Antibody variants against a GIY-YIG domain protein

The target was a GIY-YIG domain-containing protein from Sulfolobaceae, possibly a single domain of the full protein. The site faced by the antibody Fv combined a helical surface with neighbouring loops and a little strand.

Target sequence: MKGYIIVFNCKKGEVIIKSKIFPIKEGYYVYVGSCGLYCDKRISRHFSKEKRKKHWHIDYLSELCEPLFAIVLPQQEKEIAKLLSEFDYVKGFGSTDDNENPSHLFRVSLISLLNLIRGISE

Starting Fv: VH: QVQLVQSGAEVKKPGASVKVSCKAFGYTITNSIIHWVRQAPGQGLEWVGWILPRIGRTNYAQKFQGRVTMTRDTSISTAYMELSRLRSDDTAVYYCARGDRVELNLDIWGQGTMVTVSS VL: DIQMTQSPSSVSASVGDRVTIACRASESVFIAVNWYQQRPGKAPQLLIYAASTLQSGVPSRFSGSGSGTDFTLTINSLQPEDFATYYCQQNFNGRYTFGGGTKLEIK

Nothing here was measured: the structures were modelled, and every outcome was a prediction from the score of a modelled interface. Numbering runs sequentially along each chain rather than by an antibody scheme. Binder residues are marked VH or VL, and unmarked ones belong to the target.

The starting design served as the current lead for the first candidate, which changed VL phenylalanine 30 to leucine in CDR-L1. Predicted binding was weaker. The ring had rested against target Leu110 and Leu114, whereas the variant could not be placed reliably. The smaller leucine probably covered that hydrophobic patch less well.

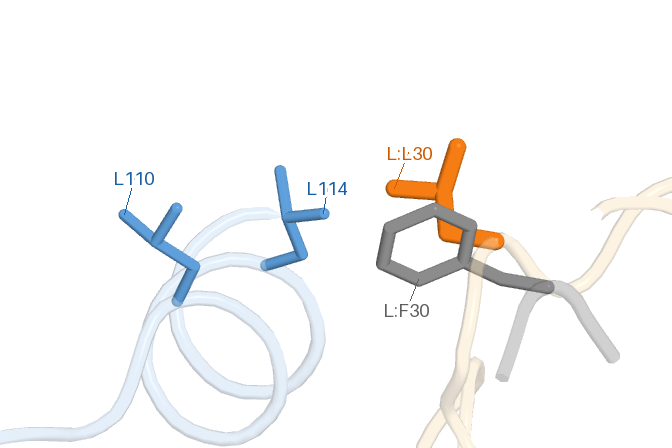
VL phenylalanine 30 to leucine near target Leu110 and Leu114, with the old side chain gray, the new one orange and target residues blue. Only one of the repeated predictions is pictured each time, with dashes for its possible hydrogen bonds; the text goes by what most predictions agree on, which may be fewer bonds.

Changing VH leucine 104 to proline in CDR-H3 was about neutral by the score, and the edit was not kept. Leucine had touched Ser112 and Asn115. Proline lay against Ile111 instead, as did VL Ile31, so one set of helix contacts seemed to compensate for another.

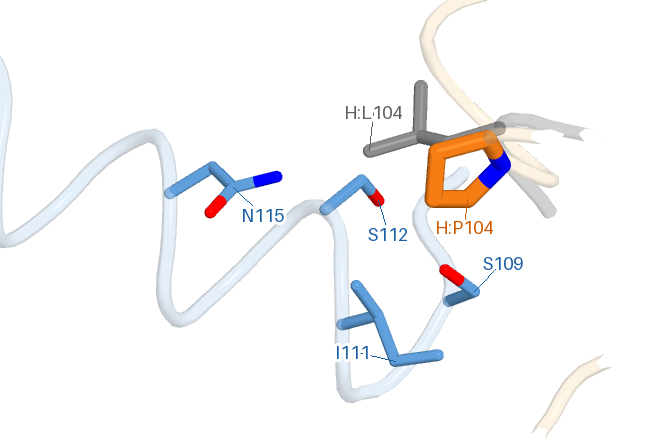
VH leucine 104 to proline, with target Ile111, Ser112 and Asn115.

For VL alanine 32 to tyrosine in CDR-L1, the predicted effect was negative. The alanine methyl had sat against Ile111, and with tyrosine no dependable binding arrangement emerged. There may have been too little room for a ring so near the helix.

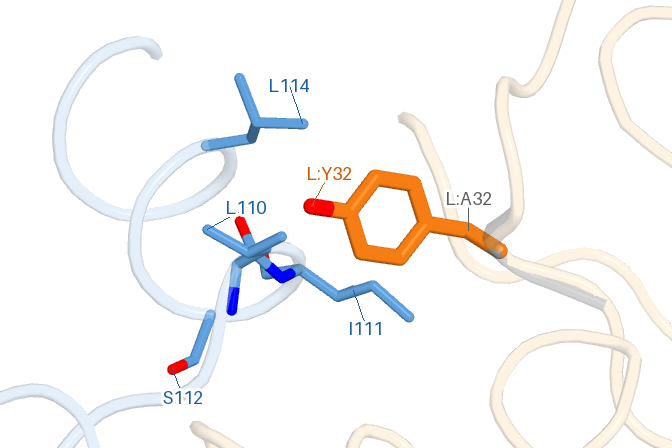
VL alanine 32 to tyrosine, overlaid on the earlier pose beside target Leu110, Ile111, Ser112 and Leu114.

The candidate carrying VH leucine 104 to threonine was inferior by the score. Its placement was too uncertain to show what replaced leucine's contacts with Ser112 and Asn115. Since proline had been tolerated, threonine's polarity or branching was a likelier cause than its shorter reach.

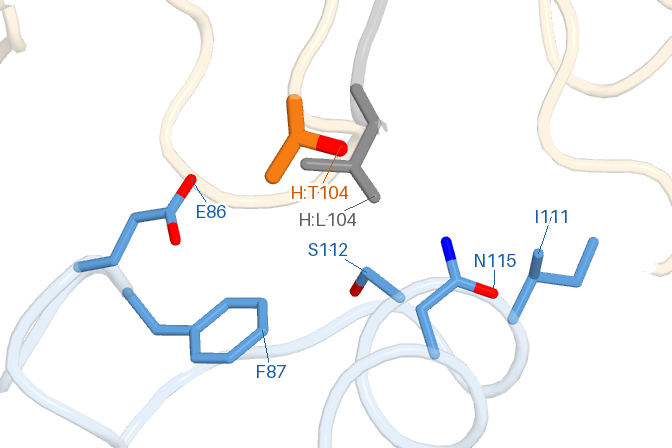
VH leucine 104 to threonine among target Glu86, Phe87, Ile111, Ser112 and Asn115.

With VH valine 102 to tryptophan in CDR-H3, predicted binding became much weaker. Valine had nestled among Asp88, Arg107, Val108 and Ser109 while its backbone hydrogen-bonded to Ser109 and Ser112. The variant found no convincing fit, plausibly because an indole could not enter that space without displacing the loop's backbone.

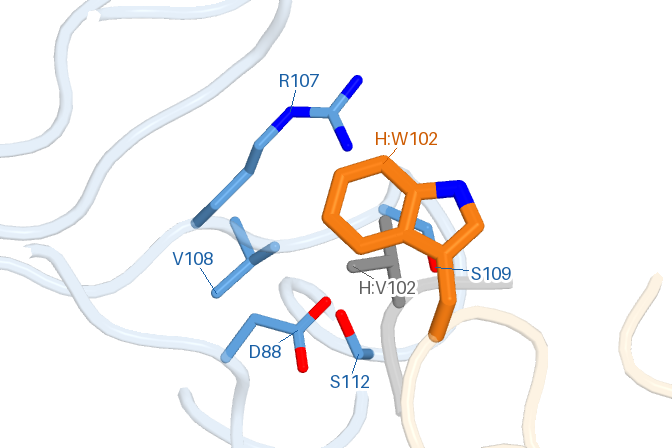
VH valine 102 to tryptophan, with target Asp88, Arg107, Val108, Ser109 and Ser112.

Changing VL isoleucine 31 to leucine in CDR-L1 had a positive predicted effect, and this candidate became the current lead. Isoleucine had only grazed Ile111. Leucine, which branches one carbon farther out, settled against it, and its backbone hydrogen-bonded to Asn115.

The Fv also shifted on the target. VH Ile55 reached Pro102, and VH Arg57 formed hydrogen bonds to Asn101 and the Glu100 backbone. In exchange, VH Leu52 left Glu86, VL Phe30 left Leu110, and VH Val102 lost its backbone bond to Ser109. The benefit may therefore have come from the new seating as much as from local packing.

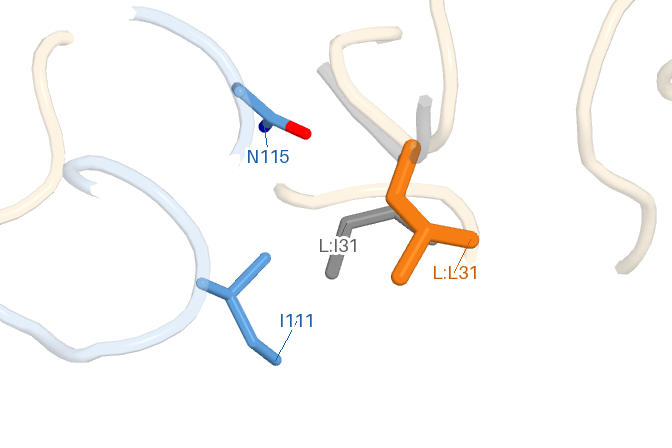
VL isoleucine 31 to leucine near target Ile111 and Asn115, with the old binder overlaid on the new pose.

Predicted binding was essentially unchanged by VL phenylalanine 92 to methionine in CDR-L3, so the current lead stood. Phenylalanine had contacted Asn115, Arg118 and Gly119, and methionine retained the latter two. A flexible nonpolar chain apparently did about as well as a ring here.

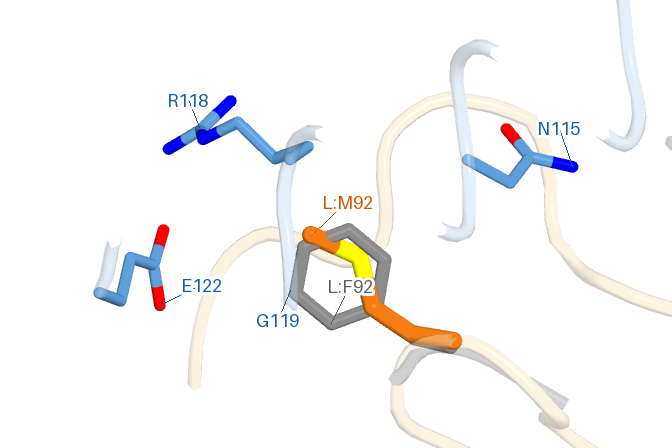
VL phenylalanine 92 to methionine, with target Asn115, Arg118 and Gly119.

The candidate carrying VH arginine 54 to asparagine in CDR-H2 was superior by the score and took over as the current lead. Arginine had simply leaned on Tyr89, while the short amide both touched it and hydrogen-bonded to it. Nearby, VH Trp50 gained a hydrogen bond to Glu86, VH Arg57 gained one to Ser85, and VH Leu52 met Ser85, although VH Arg101 lost its bond to the Phe87 backbone. The smaller residue probably let CDR-H2 fit the target loop more closely.

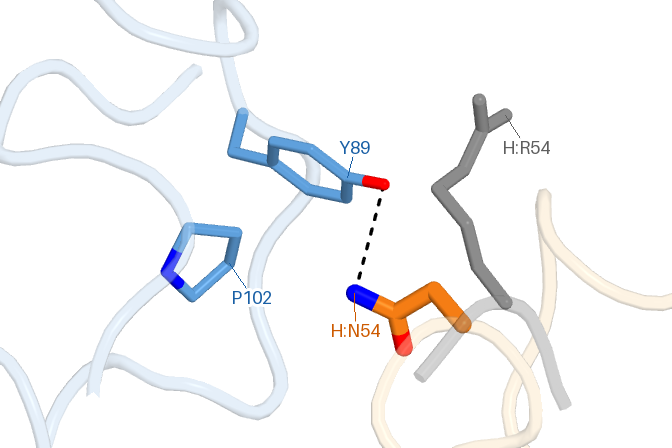
VH arginine 54 to asparagine beside target Tyr89 and Pro102.

With VL tyrosine 96 to phenylalanine in CDR-L3, predicted binding was weaker. Tyrosine had hydrogen-bonded to Glu86, and without the hydroxyl the ring made no consistent contact. A new bond from VH Glu103 to Ser112 apparently did not make up for depriving the carboxylate of a donor.

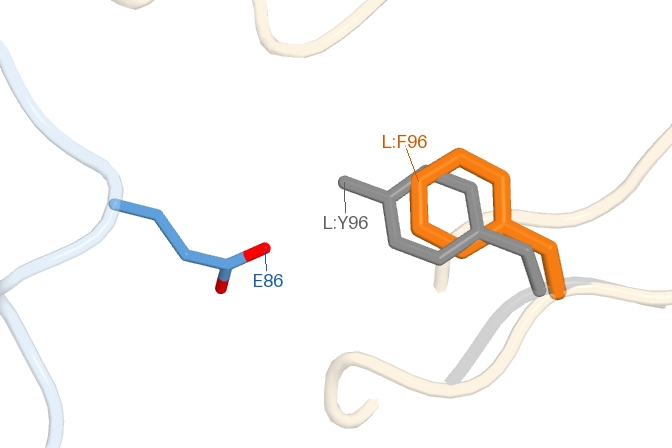
VL tyrosine 96 to phenylalanine beside target Glu86.

Changing VH asparagine 54 to tyrosine gave a candidate inferior by the score. The ring touched Tyr89, Lys91 and Pro102 and hydrogen-bonded to Lys91, and VH Arg101 regained its bond to Phe87. However, the bond to Tyr89 disappeared, along with the Ser85 and Glu86 contacts that had arrived with asparagine. As with arginine, a large side chain seemed to disfavor that network, despite tyrosine's wider reach.

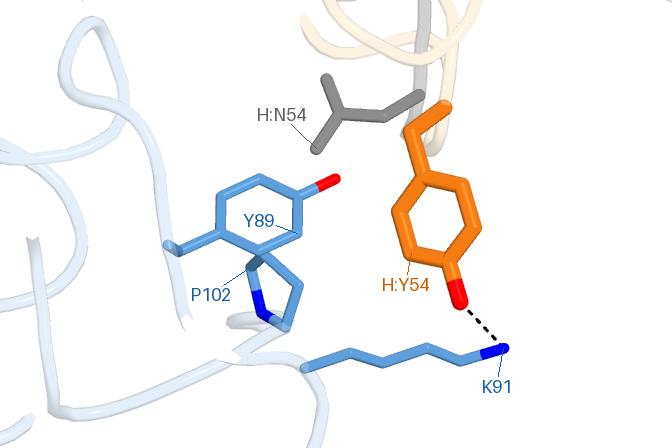
VH asparagine 54 to tyrosine, with target Tyr89, Lys91 and Pro102.

The predicted effect of VH arginine 101 to tyrosine in CDR-H3 was strongly negative. Arginine had hydrogen-bonded to the backbone of Ser85 and Glu86, lain along Phe87 and Asp88, and paired its own backbone with that of Asp88. The variant had no trustworthy placement. A rigid ring presumably could neither follow arginine's path nor replace its donors.

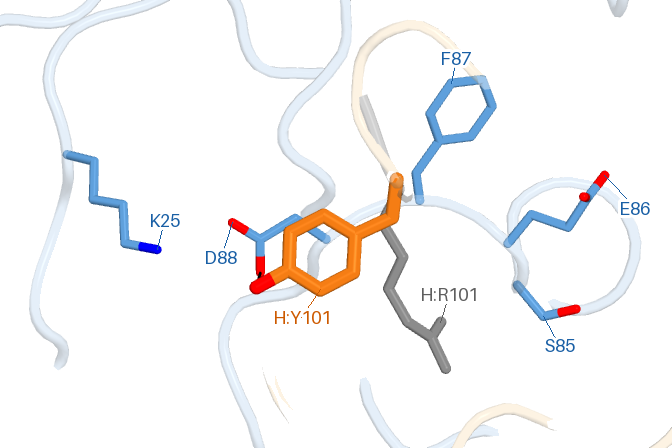
VH arginine 101 to tyrosine near target Ser85, Glu86, Phe87 and Asp88.

In CDR-H2, VH leucine 52 to tyrosine made predicted binding far weaker. Leucine had fitted against Ser85 and Glu86, but tyrosine instead touched and hydrogen-bonded to Tyr89. VH Asn54 lost its packing there, VH Trp50 its bond to Glu86, and VH Arg57 its contact with Lys82. The larger residue appeared to gain its bond at its neighbours' expense.

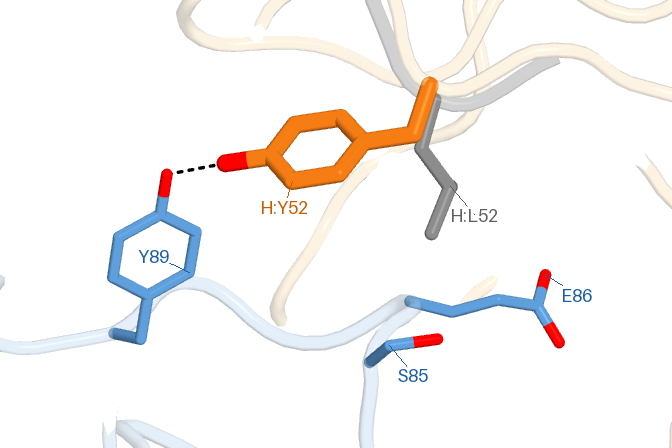
VH leucine 52 to tyrosine, with target Ser85, Glu86 and Tyr89.

By the score, VH arginine 101 to valine was inferior to the current lead. Valine preserved the contacts with Phe87 and Asp88, including the backbone pairing, but its side chain had no donor for Ser85 or Glu86. The bond from VH Trp50 to Glu86 went too, suggesting that packing supplied only part of arginine's contribution.

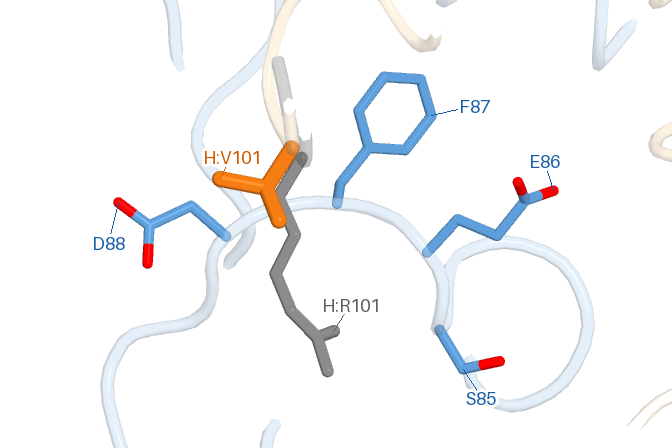
VH arginine 101 to valine beside target Ser85 through Asp88.

For VH arginine 101 to lysine, the predicted effect was negative. Lysine kept and lost the same contacts as valine, and VH Arg57 now sat close to the like-charged Lys82. Positive charge alone thus seemed insufficient. The likely requirement was arginine's flat guanidinium, which can donate to neighbouring carbonyls at once.

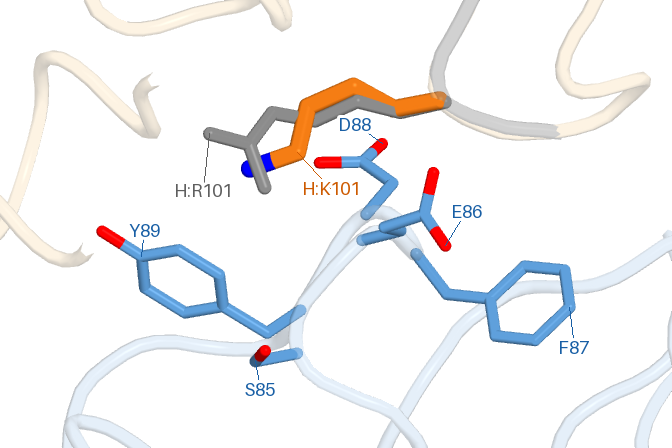
VH arginine 101 to lysine beside target Ser85 through Tyr89.

The candidate with VH leucine 104 to aspartate was far inferior by the score. In the current lead, this leucine lay against Glu86 and Phe87 rather than its original helix partners. The variant could not be positioned with confidence, perhaps because a carboxylate would repel Glu86 and be costly to bury beside Phe87.

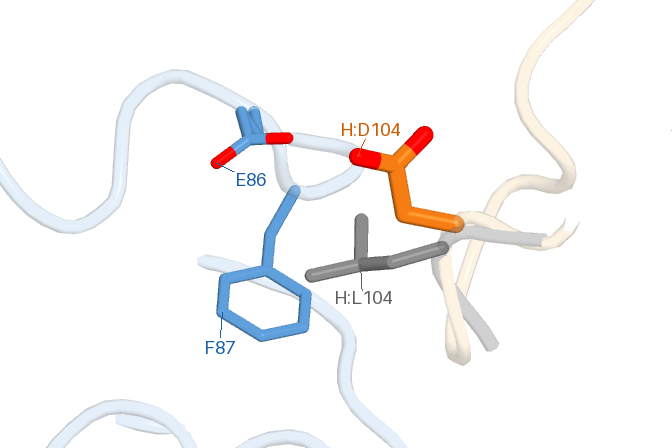
VH leucine 104 to aspartate, overlaid on the earlier pose beside target Glu86 and Phe87.

The best design overall combined VL isoleucine 31 to leucine with VH arginine 54 to asparagine. Its predicted binding was much stronger than that of the start, with moderate confidence in the modelled interface.

Final Fv: VH: QVQLVQSGAEVKKPGASVKVSCKAFGYTITNSIIHWVRQAPGQGLEWVGWILPNIGRTNYAQKFQGRVTMTRDTSISTAYMELSRLRSDDTAVYYCARGDRVELNLDIWGQGTMVTVSS VL: DIQMTQSPSSVSASVGDRVTIACRASESVFLAVNWYQQRPGKAPQLLIYAASTLQSGVPSRFSGSGSGTDFTLTINSLQPEDFATYYCQQNFNGRYTFGGGTKLEIK

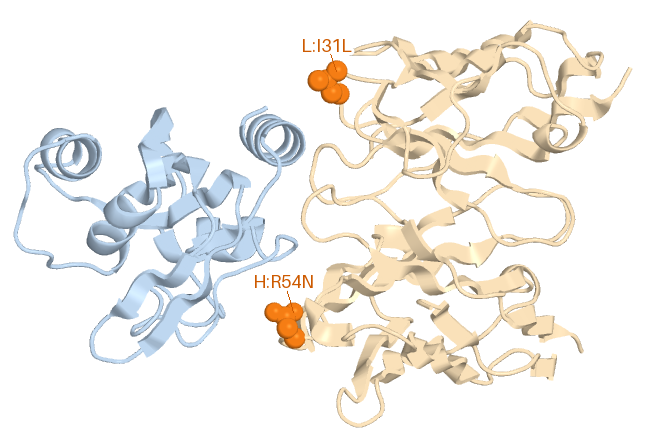
The whole final complex, with the target pale blue, the binder pale orange and the side chains that differ from the start as orange spheres.

Taken together, the predictions favored a binder that met the target loop from Ser85 to Tyr89 with well-placed hydrogen bonds: arginine at VH 101 for the backbone, tyrosine at VL 96 alongside VH Trp50 for Glu86, and a compact asparagine at VH 54 for Tyr89. Around these they favored modest nonpolar side chains, with leucine at VH 52 and VH 104 and valine at VH 102. Along the helix bearing Ile111 and Asn115, they preferred phenylalanine at VL 30, leucine at VL 31 and a small residue at VL 32, while VL 92 accepted either phenylalanine or methionine.

They argued against bulky rings at VH 52, VH 54, VH 101, VH 102 and VL 32, against polar or acidic residues at VH 104, and against edits that broke up the hydrogen bonds around Glu86, even when the new side chain made attractive contacts of its own.